Client: My target is the biotin carboxyl carrier protein of acetyl-CoA carboxylase from Bacillota: MGVTHEAPQPAKEGTLVLSPTVGVFYSAPSPDARPFVEVGDQVKKGDTLCIIEAMKLMNEIPAELDGTVAEICVGNGQVVEFNQPLFRIV

My starting design is a 65-residue minibinder: SMSPEEQLEFLIGNYLDRLEEFREAVREGDLERARQALENARMPYEAILNQIEEVRRARARRARQ

The two are predicted to dock like this:
Amino acid sequence: MGVTHEAPQPAKEGTLVLSPTVGVFYSAPSPDARPFVEVGDQVKKGDTLCIIEAMKLMNEIPAELDGTVAEICVGNGQVVEFNQPLFRIV
Amino acid sequence: SMSPEEQLEFLIGNYLDRLEEFREAVREGDLERARQALENARMPYEAILNQIEEVRRARARRARQ
């Protein structure tokens, strides 16, 4: 009788920032601007991470916690869905 | 999830929304709002250009299968 023990799969550390709606992800406030954040940047709660454009509104998405941007999960101009991961913050 | 073609249609809709806001601002004589709306239209415009290439690549991948 072996114990069936599935070790937890290694989960990526940190907290995911999820899209609040279907929309378009923009990494910068305009085509000529630097991105709001890049992988490796430290952010503080409230810092703008991106814009999601939905329905005639351009919604700034803030960091909900302090941390370091470990991953940017989507590309500039990409259509995203509700609850789609956008960033991983560690 | 959206196909590359459906994503292109979504982006076109966003671009048209920016242009409609521009047109409305012009009709109301609010030239500062009109300029901002037109500037904002640059983002979906660029995304459309990139998405057209993605549609072409997706079609090429399907044709090789």
């Amino acid at each position: 009788m072996g114990v069936t023990h599935e070790a937890p799969q290694p989960a990526k550390e940190g907290t995911l920032v999820l899209s609040p709606t279907v929309g378009v992800f923009y990494s910068a406030p305009s085509p000529d601007a630097r991105p709001f954040v890049e992988v490796g940047d430290q952010v503080k709660k409230g810092d703008t991470l991106c814009i999601i454009e939905a329905m005639k509104l351009m919604n700034e998405i803030p960091a909900e916690l302090d941390g370091t941007v470990a991953e940017i999960c989507v590309g500039n101009g990409q259509v995203v869905e509700f609850n789609q991961p956008l960033f991983r913050i560690v | 999830s959206m196909s590359p073609e459906e994503q292109l249609e979504f982006l076109i809709g966003n671009y048209l929304d920016r242009l409609e806001e521009f047109r409305e601002a012009v009709r109301e004589g609010d030239l500062e709002r009109a300029r901002q709306a037109l500037e904002n239209a640059r983002m979906p415009y660029e995304a459309i250009l990139n998405q057209i290439e993605e549609v072409r690549r997706a079609r090429a991948r399907r044709a090789r299968q």

Where does it sit?

Consultant: Its first helix lies across the target's Val22, Gly23, Val24 and Val79 and reaches Glu53 and Lys56. Its second meets the target's Tyr26, Met58, Gly77 and the loop from Ser30 to Asp32. All structures and binding effects here are computed, not measured.

Client: Each round builds on the parent, the best design so far. Does F10E impair binding?

Consultant: Yes, binding is predicted to suffer. The binder's Phe10, in the first helix, covers the target's Val22, Gly23, Val24 and Val79, while glutamate reaches only Val79. A charged group probably suits this nonpolar patch poorly. Phe10 stays.

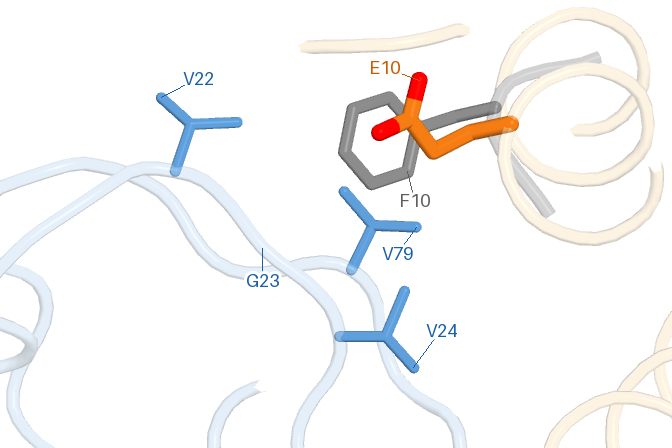
F10E, with the old side chain gray, the new one orange, and the target's Val22, Gly23, Val24 and Val79 blue. Each close-up shows one of several predicted models, with close polar atoms joined by dashes; only those that persist from model to model count as bonds in the text.

Client: Does the E46H variant hold on as well as the parent?

Consultant: Yes, and even better in the model, so it becomes the parent. Both side chains rest on the target's Pro31 from the second helix, so contacts don't explain the gain. A ring may suit proline better than a carboxylate does.

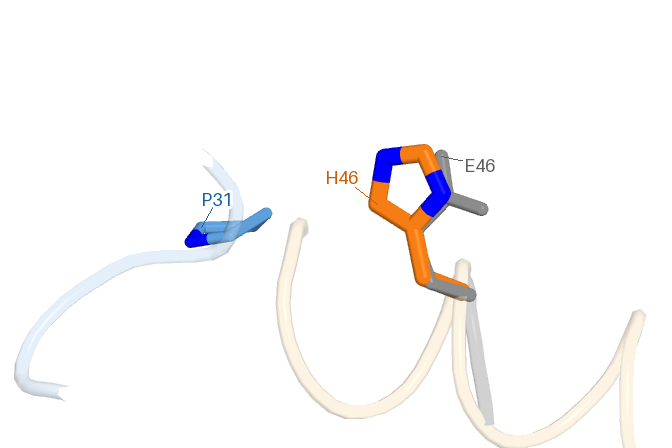
E46H beside the target's Pro31.

Client: Is S1K with M43L an upgrade or a downgrade?

Consultant: A predicted upgrade, and both carry forward. Binder position 1 only grazes the target's Glu81 either way. In the second helix, Leu43 keeps the target's Tyr26, Ser30 and Pro31, gains Pro29 and loses Met58. Neither substitution can be credited alone.

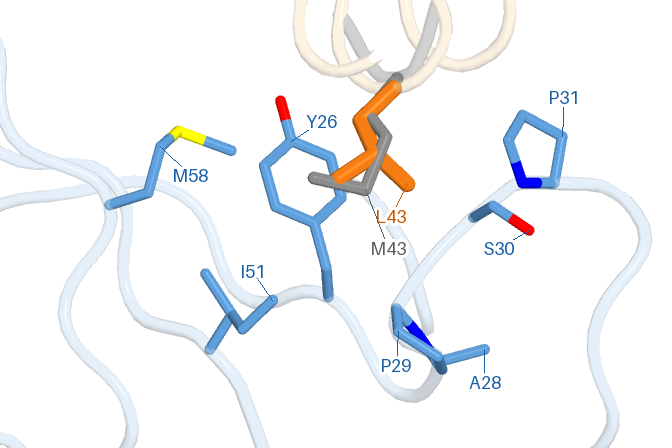
M43L among the target's Tyr26, Pro29, Ser30, Pro31 and Met58.

Client: Should I expect N14F to boost binding?

Consultant: No, expect a decline, so Asn14 stays. This first-helix residue hydrogen-bonds to the target's Glu53. Phenylalanine gives up that bond and touches the target's Gly23 and Val24, which the binder's Phe10 loses, suggesting the rings compete. The binder's Met2 also leaves the target's Val79, although minor contacts appear elsewhere.

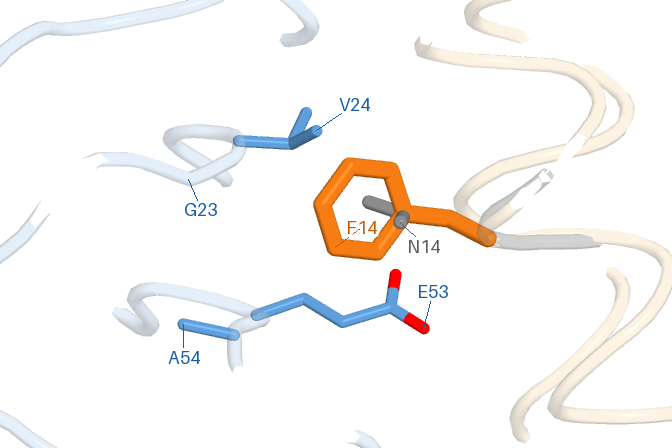
N14F near the target's Gly23, Val24 and Glu53.

Client: Do R42Q and Q51G together impair binding?

Consultant: Yes, severely in the prediction, and both are dropped. The binder's Gln42 still touches the target's Pro31 but lacks arginine's salt bridge to Asp32, and the binder's Leu43 loses Pro31. Binder position 51 has no steady contact, though glycine could loosen the second helix. Either change may be responsible.

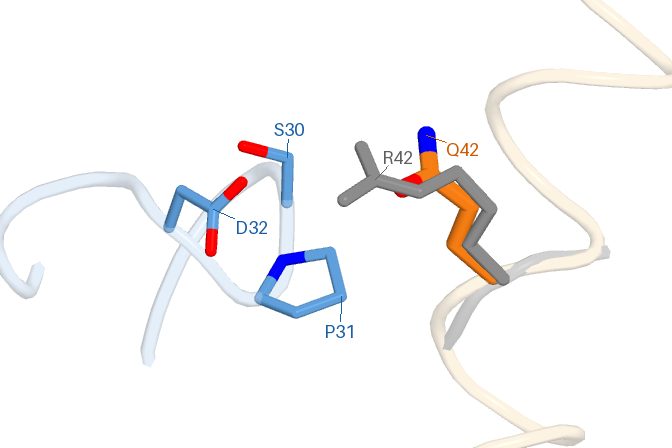
R42Q beside the target's Ser30, Pro31 and Asp32.

Client: With R18W and L43M, does the binder hold on as well?

Consultant: Better, by prediction, making this the parent. In the first helix, Arg18 forms a salt bridge with the target's Glu53 and a hydrogen bond to the Lys56 backbone. Trp18 trades these for a hydrogen bond to Glu53, and adds Leu57 to its packing against Lys56 and Met58. The restored Met43 regains the target's Met58 while keeping Pro29. Broader packing plausibly helps, but the two contributions can't be separated.

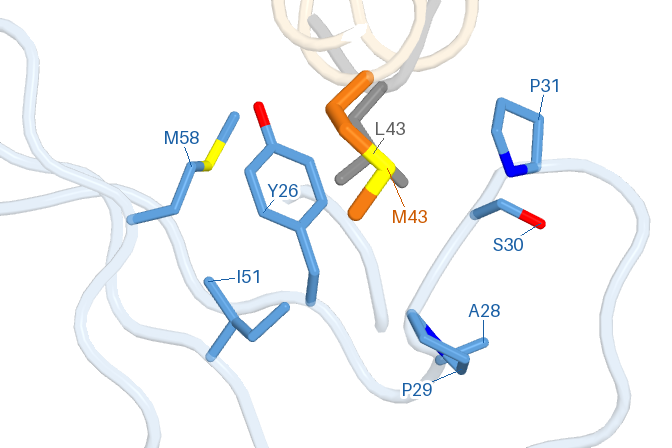
L43M among the target's Tyr26, Pro29, Ser30, Pro31 and Met58.

Client: Is Q7E with E21D an upgrade or a downgrade?

Consultant: Neither; the model shows a sideways move, and the parent stands. In the first helix, Glu7 lies against the target's Val79 as glutamine does. The shorter Asp21 loses only a faint touch on the target's Lys56.

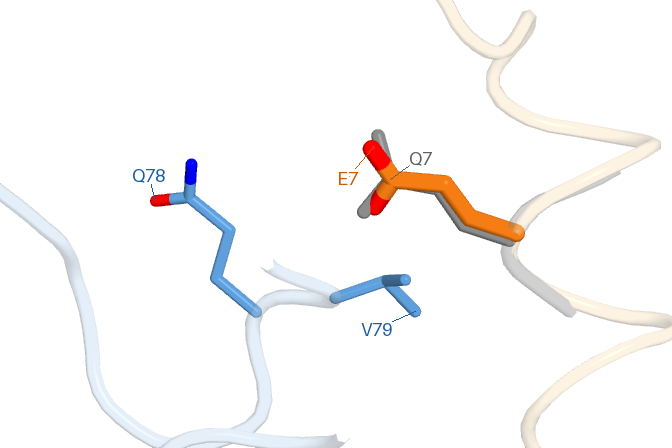
Q7E beside the target's Gln78 and Val79.

Client: Should I expect a boost from E24Q?

Consultant: No, expect no change, so it isn't kept. The binder's Glu24, further along the first helix, merely brushes the target's Lys56, and glutamine makes no lasting contact. That charge seems to contribute little.

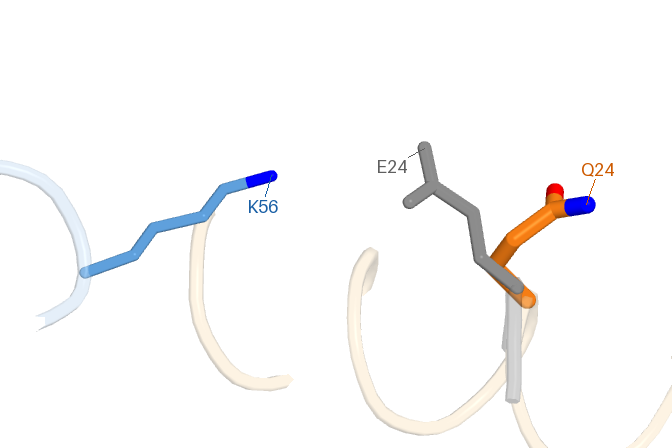
E24Q near the target's Lys56.

Client: Does W18F impair binding?

Consultant: Yes, predicted binding weakens, so Trp18 stays. Phenylalanine touches the target's Glu53, Lys56 and Met58, but misses Leu57 and has no ring NH to donate to Glu53. Tryptophan's size and its hydrogen bond may both matter.

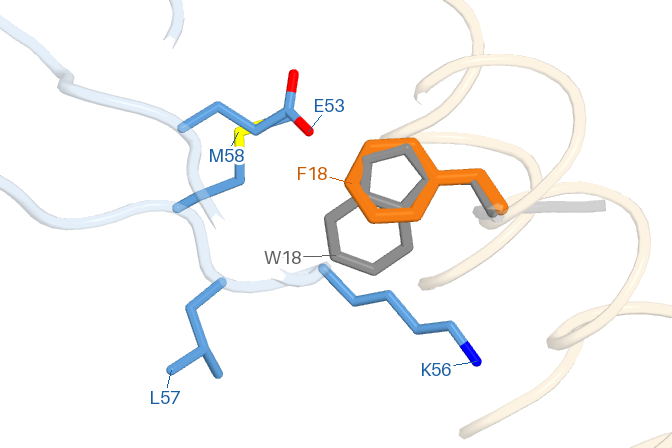
W18F with the target's Glu53, Lys56, Leu57 and Met58.

Client: Does the E21K variant hold on as well as before?

Consultant: Yes, about as well in the model, and the parent is unchanged. The binder's Lys21 lies along the target's Lys56 and hydrogen-bonds to its backbone. Bringing two positive charges together may offset those new contacts.

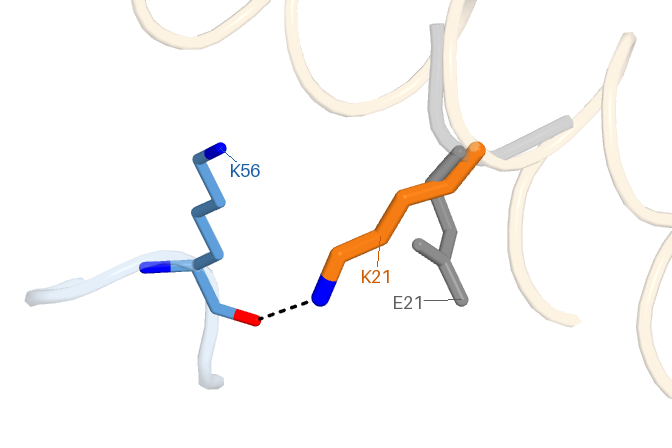
E21K beside the target's Lys56.

Client: Is F10K an upgrade or a downgrade?

Consultant: A predicted downgrade, so Phe10 remains. Like glutamate, lysine keeps only the target's Val79, abandoning Val22, Gly23 and Val24. Since both charges fare poorly, lost nonpolar coverage is the likelier cause.

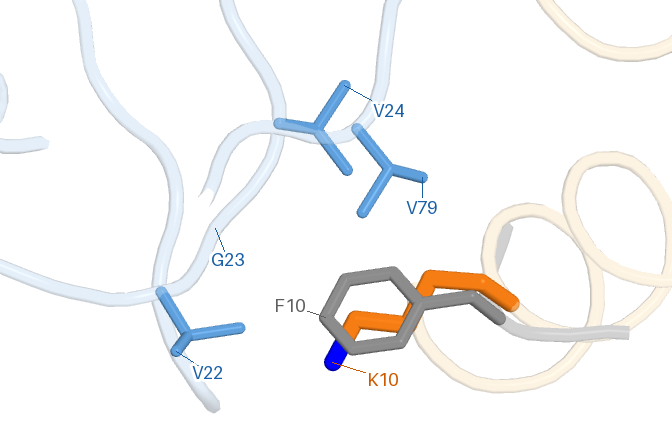
F10K with the target's Val22, Gly23, Val24 and Val79.

Client: Should I expect N40F with M43R to boost binding?

Consultant: No, expect a steep decline; neither is kept. In the second helix, Phe40 touches the target's Met58 as asparagine does. Arg43 gains a salt bridge to the target's Glu53 and a hydrogen bond to the Pro29 backbone, but loses Ser30 and Met58. The binder's Asn14 shifts to the backbone of the target's Glu53 and Met55, and Trp18 loses Leu57. Arginine may disrupt the arrangement around Glu53, though Phe40 could share the blame.

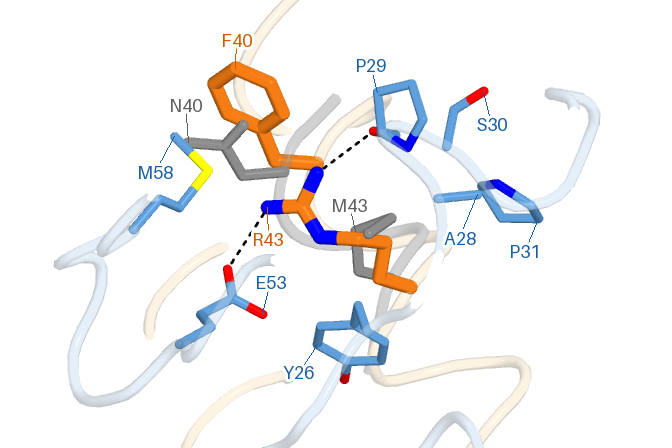
M43R and N40F with the target's Tyr26, Pro29, Pro31, Glu53 and Met58.

Client: Does N14L impair binding?

Consultant: Yes, in the prediction, so Asn14 stays. Leucine contacts the target's Val24 and Glu53 without a hydrogen bond, and the binder's Trp18 slips off the target's Leu57. Together with the phenylalanine result, this suggests Glu53 wants a small polar partner here.

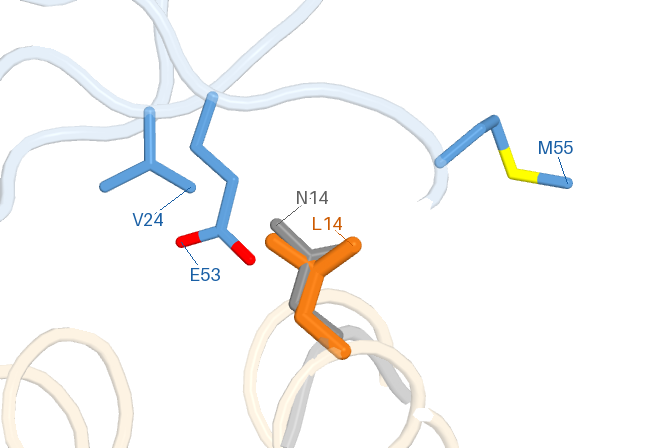
N14L near the target's Val24, Glu53 and Met55.

Client: Does the E21L variant hold on as well?

Consultant: Yes, and the modelled hold is stronger, so this is the new parent. Where glutamate hardly reaches the target's Lys56, Leu21 settles against it. Leucine probably uses the lysine's hydrocarbon stem without the repulsion Lys21 would bring.

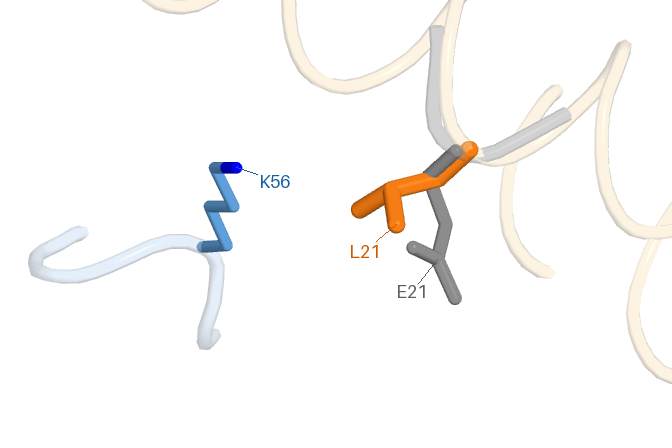
E21L beside the target's Lys56.

Client: Is L11Q with L21I an upgrade or a downgrade?

Consultant: A large predicted downgrade, and both are discarded. In the first helix, Gln11 trades leucine's packing on the target's Val24 and Val79 for a hydrogen bond to the Gly77 backbone. Ile21 still meets the target's Lys56. Uncovering the valines looks the likelier cause, but the substitutions aren't separated.

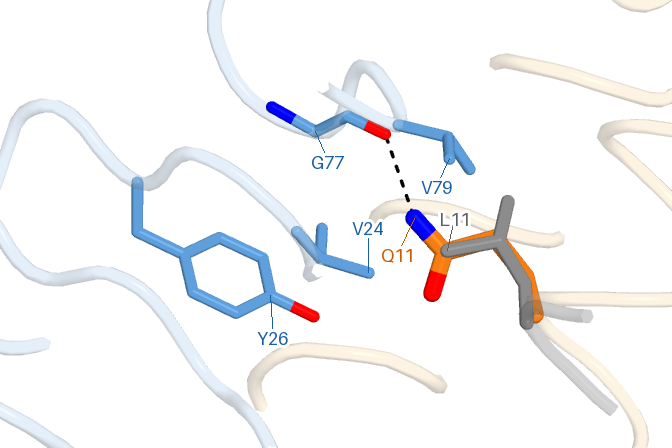
L11Q with the target's Val24, Tyr26, Gly77 and Val79.

Client: Should I expect L11F to boost binding?

Consultant: No, a decline is expected, so Leu11 stays. Phenylalanine keeps both target valines, and the binder's Pro44 gains the target's Glu53. However, the binder's Gln7 loses Val79, and its Phe10 loses Val22 and Gly23. The larger ring seems to displace its neighbours.

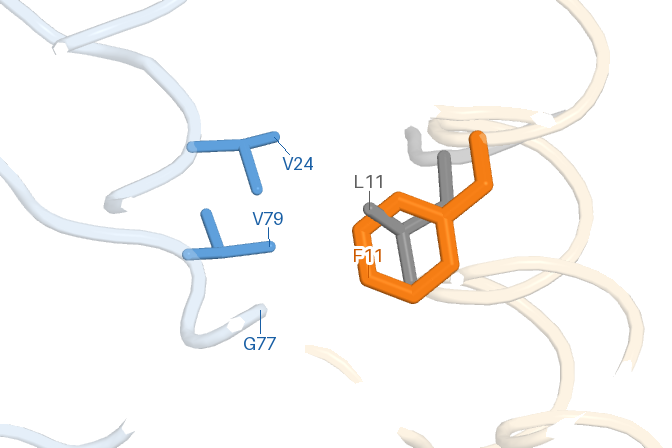
L11F with the target's Val24, Gly77 and Val79.

Client: Does Q7N impair binding?

Consultant: No, predicted binding is left intact, and the parent stands. The binder's Asn7 keeps the target's Val79, adds Gln78, and hydrogen-bonds to the backbone of Gly77 and Val79. The binder's Gln51 also bonds to Gln78. The contacts don't explain why this brings no gain.

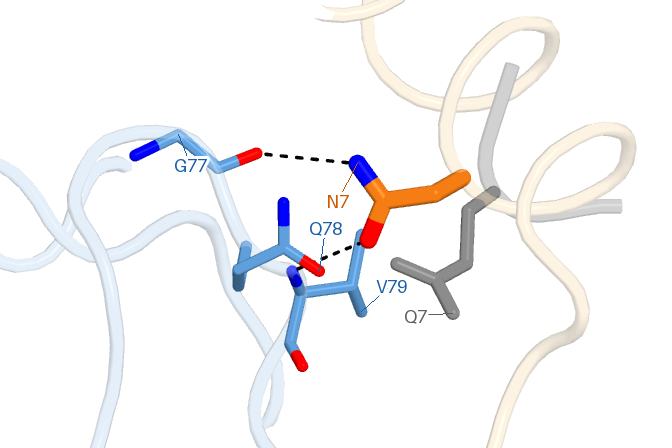
Q7N with the target's Gly77, Gln78 and Val79.

Client: Which design is best overall?

Consultant: The one carrying S1K, R18W, E21L and E46H, with Met43 restored. Its interface is confidently modelled, and it is predicted to bind far better than the start: KMSPEEQLEFLIGNYLDWLELFREAVREGDLERARQALENARMPYHAILNQIEEVRRARARRARQ

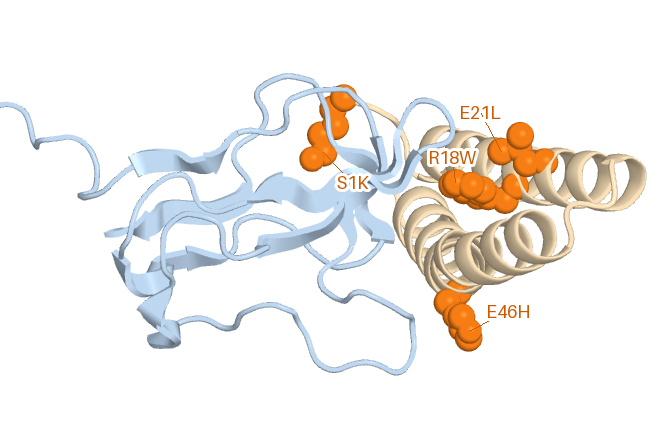
The final complex, with the target pale blue, the binder pale orange and side chains that differ from the start as orange spheres.

Client: So what does this target want from a binder?

Consultant: The predictions favor nonpolar cover for the target's valine patch, from the binder's Phe10 and Leu11. The target's Glu53 is best served by hydrogen bonds from the binder's Asn14 and Trp18, with the tryptophan also spanning Lys56 to Met58 and Leu21 lying against Lys56.

On the second helix, they favor His46 against the target's Pro31. On evidence from paired substitutions only, they also favor methionine or leucine at 43 and Arg42 facing the target's Asp32. Binder positions 7 and 24 tolerate the polar swaps tried.

They argue against charge at 10, extra bulk at 11, nonpolar residues at 14 and a smaller ring at 18. They also caution against giving up packing for a new polar bond, as glutamine at 11 and arginine at 43 do.